Student: How does a small helical binder cover a surface that mixes oily side chains with charged groups and exposed loop backbone? That is the problem at this site on a Rho-GAP domain-containing protein from Timema.

The target is: MLSSAGGVHSVVEALLLLLESTAEPIIPYNLHNVCLAAGSNYLQCKQVVMQLPEHRKNVFLYLCAFLQETLGHVTENGLDAKTVATLFGTIFLRDPPRSRAELSSRSRNNQVVTRKKANFVYHFLVNDQSDLILGR

The starting minibinder, 70 residues long, is: QNIFQELLFGLKMFVEENIEELEEEDDEEDFEKLEEQYDIFEAEVMAYFELIEEEEEEEEEEEEEEEEEQ

Tutor: All structures and outcomes here are computed, with no experiment to confirm them. Each trial alters the reference, the best design so far, and its changes carry forward only if predicted binding improves. Changed residues are the binder's, and the partners they touch are the target's.

Student: The first trial changes Leu34 to Tyr and Phe41 to Tyr. The leucine lies against target Ser21 and Thr22, the phenylalanine against Ala14, Leu15 and Leu18. What happens?

Tutor: This is expected to be a weaker binder. It has no reliable placement on the target, so contacts cannot explain why.

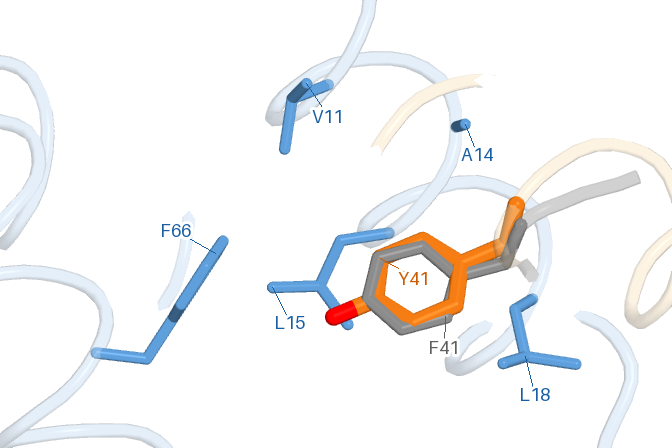
Binder Phe41 to Tyr, with the old side chain gray, the new one orange, and target Val11, Ala14, Leu15, Leu18 and Phe66 blue. These views use one predicted model apiece and draw its polar contacts as dashes; the text goes by what most predictions agree on, which may be fewer bonds.

Student: What about Asn18 to Gln and Tyr48 to Trp? Asn18 touches Thr22 and hydrogen-bonds to the Ala23 backbone, while Tyr48 covers Gly7, Val8 and Val11.

Tutor: The design is expected to be a stronger binder and becomes the reference. Both keep their contacts. Gln18 adds a bond to the Glu24 backbone, and Trp48 also reaches Phe66, Glu69, Thr70 and His73. The longer amide and the broader ring, which bridges two target helices, may both contribute.

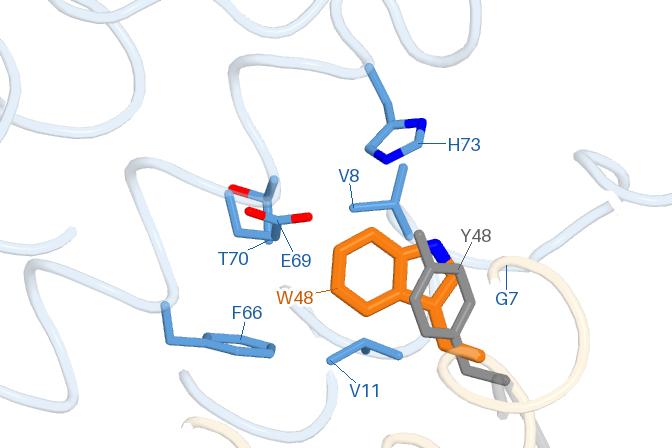
Binder Tyr48 to Trp, with target Gly7, Val8, Val11, Phe66, Glu69, Thr70 and His73.

Student: And Leu11 to Phe with Glu55 to Leu? Leu11 meets Leu18, Val59 and Leu63, and Glu55 sits near the like-charged Glu76.

Tutor: A weaker binder is expected. Phe11 adds Leu15 and Leu19, and Leu55 has no stable partner. Binder Phe41 and Val45 both lose target Phe66, so the new ring may disturb neighboring packing.

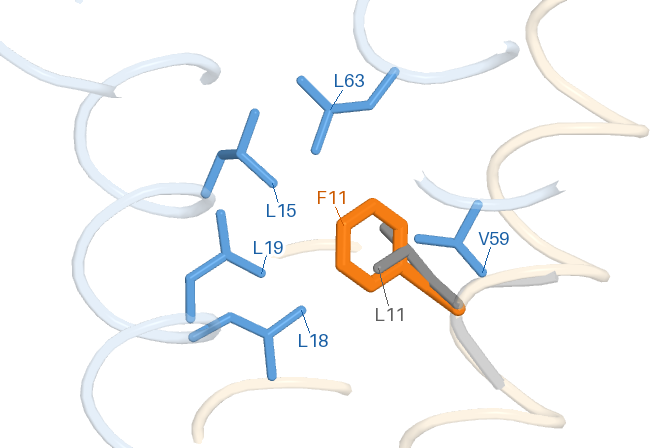
Binder Leu11 to Phe, with target Leu15, Leu18, Leu19, Val59 and Leu63.

Student: How do Leu22 to Tyr and Glu44 to Leu fare? Leu22 touches Ala23, and Glu44 touches Ser10 and Val11.

Tutor: They give an expected stronger binder, the new reference. Tyr22 hydrogen-bonds to the backbone of Ser21, Thr22 and Ala23, while Leu44 touches only Ser10. Satisfying that backbone plausibly helps, though neither change is tested alone.

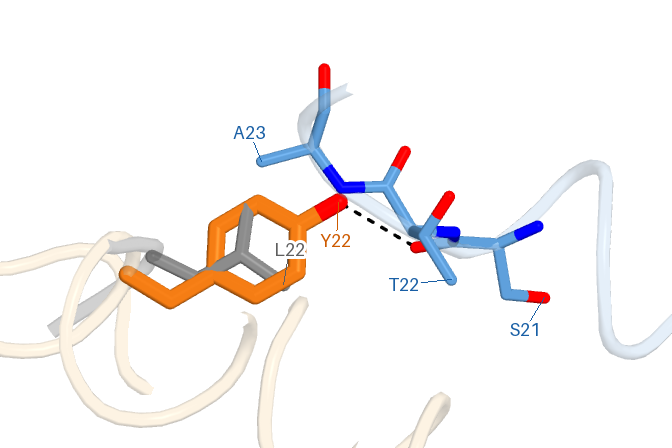
Binder Leu22 to Tyr, with target Ser21, Thr22 and Ala23.

Student: Ile3 rests on Ala65, and Ile52 on His73. What follows from Ile3 to Arg and Ile52 to Arg?

Tutor: The variant is expected to be a weaker binder. Arg52 forms a salt bridge with Glu69, but Arg3 only grazes Tyr62. The charge pair apparently does not repay the lost packing.

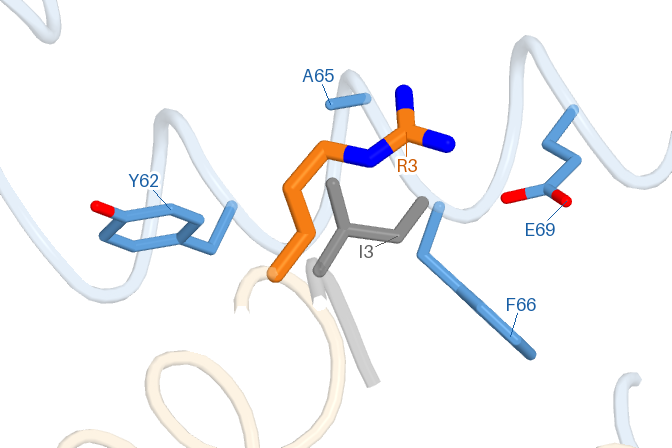
Binder Ile3 to Arg, with target Tyr62, Ala65, Phe66 and Glu69.

Student: What of Glu21 to Tyr and Glu55 to Ala? Glu21 touches Ala23 and the like-charged Glu24, and Glu55 now hydrogen-bonds to Ser4.

Tutor: Predicted binding is about the same, so the reference stays. Tyr21 touches only Ala23, and Ala55 loses Ser4. Relief of repulsion may offset the lost bonds, or neither may matter much.

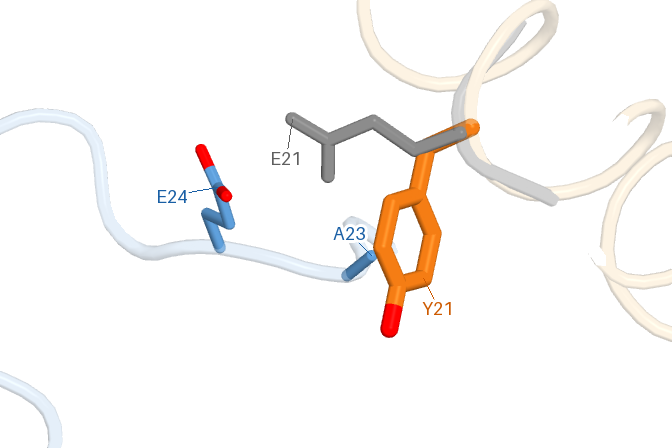
Binder Glu21 to Tyr, with target Ala23 and Glu24.

Student: And Phe41 to Ala with Ile52 to Leu? Phe41 sits among Ala14, Leu15, Leu18 and Phe66, and Ile52 touches His73.

Tutor: This is expected to be a far weaker binder, with no dependable bound arrangement. Removing the ring probably leaves a hydrophobic gap, although Leu52 may share responsibility.

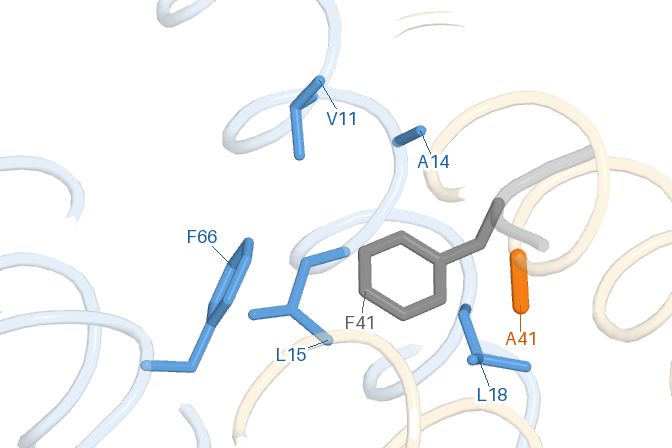
Binder Phe41 to Ala, overlaid on the reference pose, with target Val11, Ala14, Leu15, Leu18 and Phe66.

Student: Glu6 lies against Tyr62. Phe14 contacts Thr22, Ile26 and Arg56, and its backbone bonds to His55. What do Glu6 to Gln and Phe14 to Tyr do?

Tutor: A much weaker binder is expected. Gln6 keeps Tyr62, while Tyr14 hydrogen-bonds to Thr22 and the backbone of Glu24 and Ile26 but loses His55 and Arg56. Burying a hydroxyl means stripping away its water, which may cost more than these bonds return.

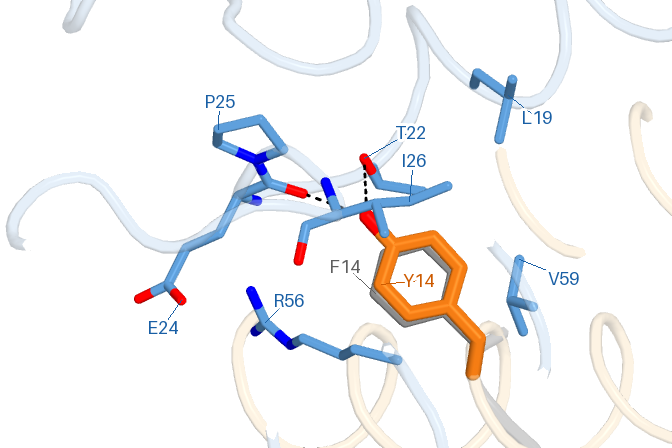
Binder Phe14 to Tyr, with target Thr22, Glu24, Ile26 and Arg56.

Student: What about Gly10 to Leu and Val45 to Gly? Gly10 just brushes His55 and Val59, and Val45 meets Val11 and Phe66.

Tutor: The result is expected to be a far weaker binder. Leu10 reaches His55, Asn58, Val59 and Tyr62, but Gly45 holds nothing and the binder shifts. Glycine may cost both packing and helix stability, and the leucine's bulk could contribute to the shift.

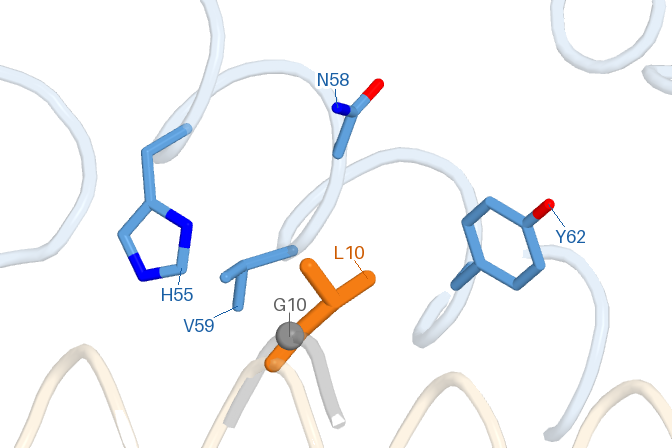
Binder Gly10 to Leu, with target His55, Asn58, Val59 and Tyr62.

Student: And Tyr22 to His with Leu34 to Val? Tyr22 bonds to the backbone from Ser21 to Ala23, and Leu34 touches Ser21 and Thr22.

Tutor: Expect a much weaker binder. His22 retains only a contact with Ala23, and Val34 has no steady partner. Both seem too short to span the gap fully.

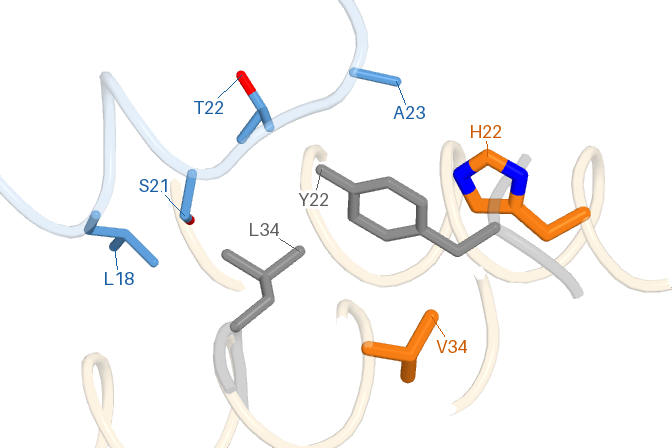
Binder Tyr22 to His and Leu34 to Val, with target Leu18, Ser21, Thr22 and Ala23.

Student: With Glu6 on Tyr62 and Tyr22 on that same backbone, how do Glu6 to Asp and Tyr22 to Asp fare?

Tutor: That design is expected to be a weaker binder. Asp6 still touches Tyr62, but Asp22 loses the loop, again suggesting that tyrosine's reach matters.

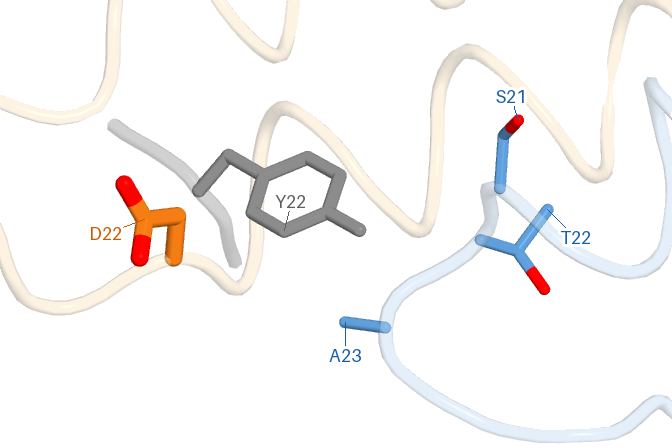
Binder Tyr22 to Asp, with target Ser21, Thr22 and Ala23.

Student: What of Glu6 to Phe and Leu51 to Phe? Glu6 touches Tyr62, and Leu51 lies along Leu2, Ser3 and Ser4.

Tutor: The expectation is a weaker binder. Phe6 finds no additional partner, and Phe51 keeps only Ser4. A flat ring may fit the start of the target chain less well than branched leucine.

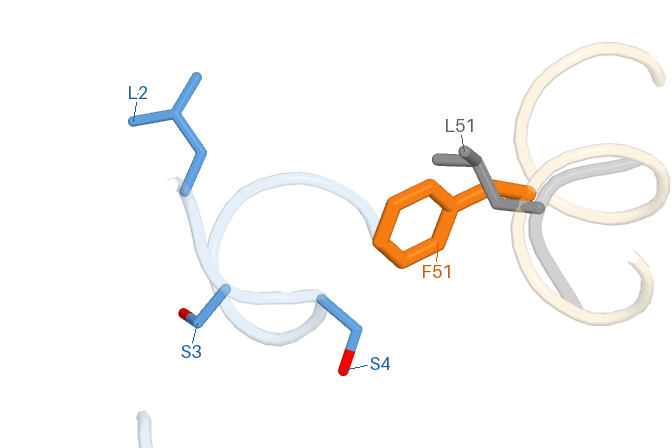
Binder Leu51 to Phe, with target Leu2, Ser3 and Ser4.

Student: And Gly10 to Glu with Glu21 to Ile? Gly10 skims His55 and Val59, and Glu21 sits against Ala23 and Glu24.

Tutor: This is expected to be a stronger binder and becomes the reference. Glu10 lies against Asn58, Val59 and Tyr62, while Ile21 keeps Ala23 and Glu24 without the like charge. Added packing, reduced repulsion or both could explain it.

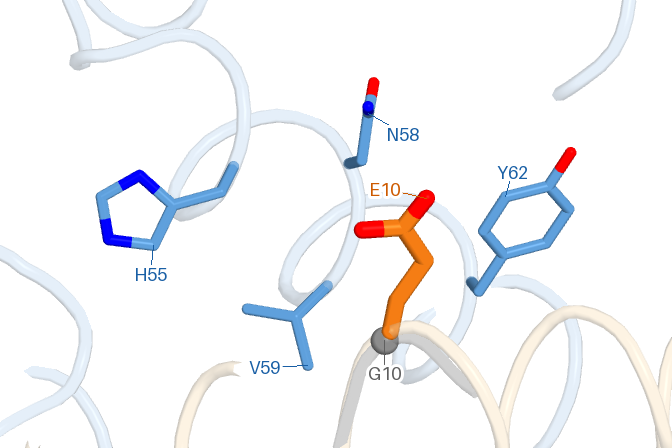
Binder Gly10 to Glu, with target His55, Asn58, Val59 and Tyr62.

Student: Neither Met13 nor Glu56 has a steady partner in this reference. What do Met13 to Glu and Glu56 to Lys do?

Tutor: Expected binding is essentially unchanged, and neither is kept. Glu13 touches His55 and Lys56 stays free, so both positions seem peripheral.

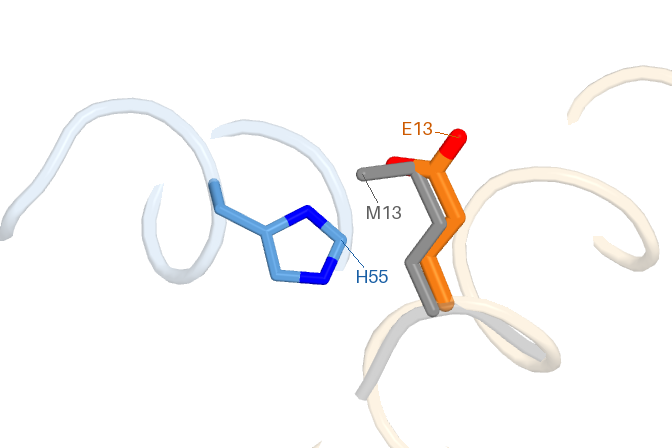
Binder Met13 to Glu, with target His55.

Student: What about Leu51 to Arg and Glu55 to Asp? Leu51 now covers Met1 through Ser4, and Glu55 bonds to Ser4.

Tutor: A weaker binder is expected. Arg51 only grazes Ser4 and Gly7, Asp55 loses its bonds, and binder Trp48 loses target Ser4 and Gly7. This end of the interface appears to loosen.

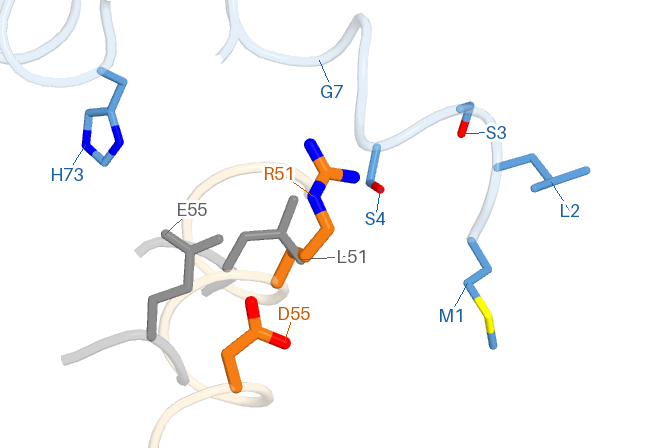
Binder Leu51 to Arg and Glu55 to Asp, with target Met1 through Ser4, Gly7 and His73.

Student: From those same contacts, what about Leu51 to Asn and Glu55 to Leu?

Tutor: This too is expected to be a weaker binder. Neither holds the target, and binder Trp48 suffers the same losses. Since the trial with binder Ala55 comes out level, losing Leu51 is the likelier cause.

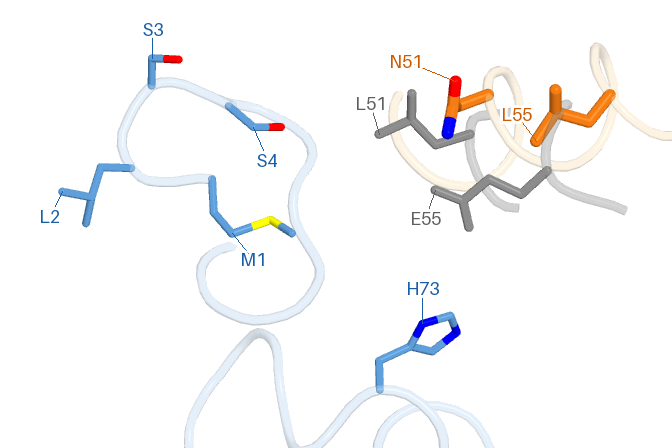
Binder Leu51 to Asn and Glu55 to Leu, with target Met1 through Ser4 and His73.

Student: And Glu10 to Phe with Phe41 to His? Glu10 touches Asn58, Val59 and Tyr62, and Phe41 touches Ala14, Leu15, Leu18 and Phe66.

Tutor: The prediction is a far weaker binder. The pose moves, Phe10 meets His55, Asn58 and Tyr62, and His41 keeps only Leu18. Polar histidine probably suits this oily patch poorly, though bulk at position 10 may also interfere.

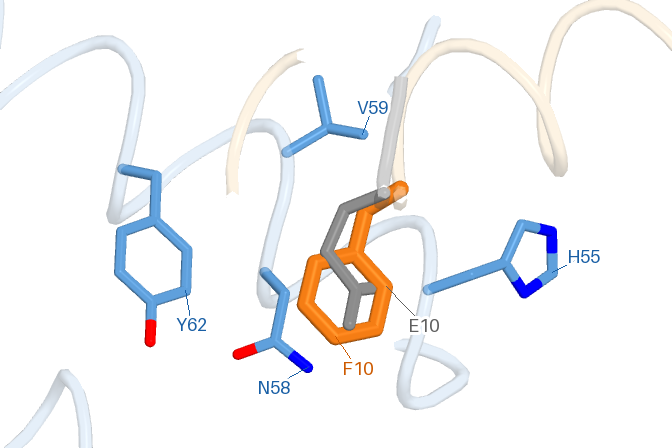
Binder Glu10 to Phe, with target His55, Asn58, Val59 and Tyr62.

Student: Leu11 touches Leu18 and Val59, and Glu55 bonds to Ser4. How do Leu11 to Asn and Glu55 to Ser fare?

Tutor: They are expected to give a much weaker binder, and no trustworthy placement emerges. A polar amide among hydrophobic side chains is a plausible cause, but there are no contacts to confirm it.

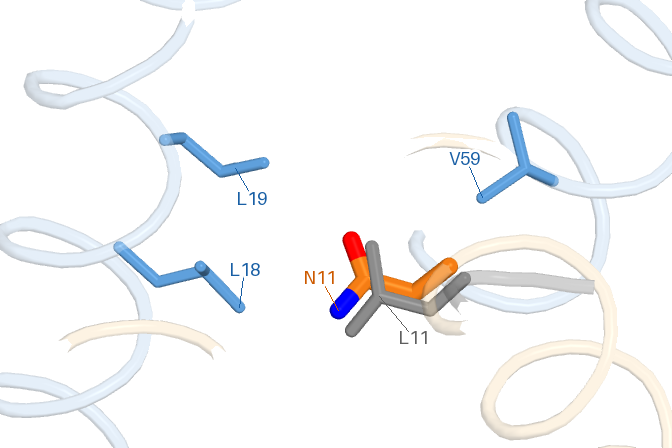
Binder Leu11 to Asn, overlaid on the reference pose, with target Leu18, Leu19 and Val59.

Student: Which design is best overall?

Tutor: The one carrying Gly10 to Glu, Asn18 to Gln, Glu21 to Ile, Leu22 to Tyr, Glu44 to Leu and Tyr48 to Trp. It is expected to be a far stronger binder than the start, and its interface is confidently modelled.

Its sequence is: QNIFQELLFELKMFVEEQIEIYEEEDDEEDFEKLEEQYDIFEALVMAWFELIEEEEEEEEEEEEEEEEEQ

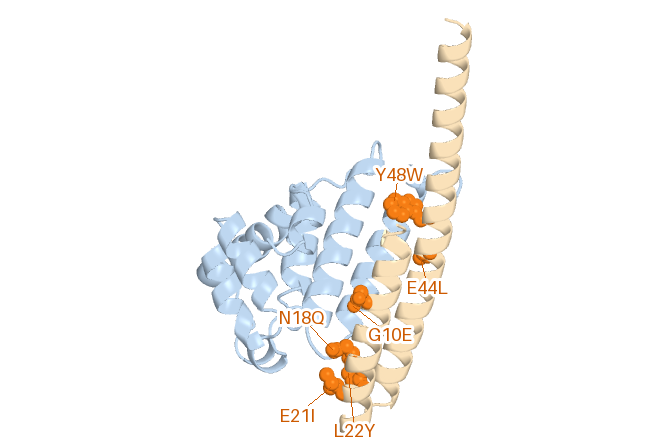
The whole final complex, with the target pale blue, the binder pale orange and side chains that differ from the start as orange spheres.

Student: So what does this target want from a binder?

Tutor: The changes come in pairs, so individual roles are inferred. The predictions favor a hydrophobic center, with binder Leu7, Leu11, Phe41 and Val45 covering the patch around target Leu18, Val59 and Phe66, and binder Phe14 beside target Ile26.

At one end they favor a broad ring and a branched aliphatic side chain: binder Trp48 bridging two target helices, and Leu51 against the target's first residues. At the other they favor side chains long enough to hydrogen-bond to the loop backbone, binder Gln18 and Tyr22, with uncharged Ile21 beside target Glu24. Binder position 10 accommodates glutamate.

They disfavor designs that shrink the central side chains or make them polar, enlarge binder Leu11, shorten Tyr22, replace Leu51, or trade Ile3 and Ile52 for arginines. New contacts are best avoided when they come at the cost of the existing packing.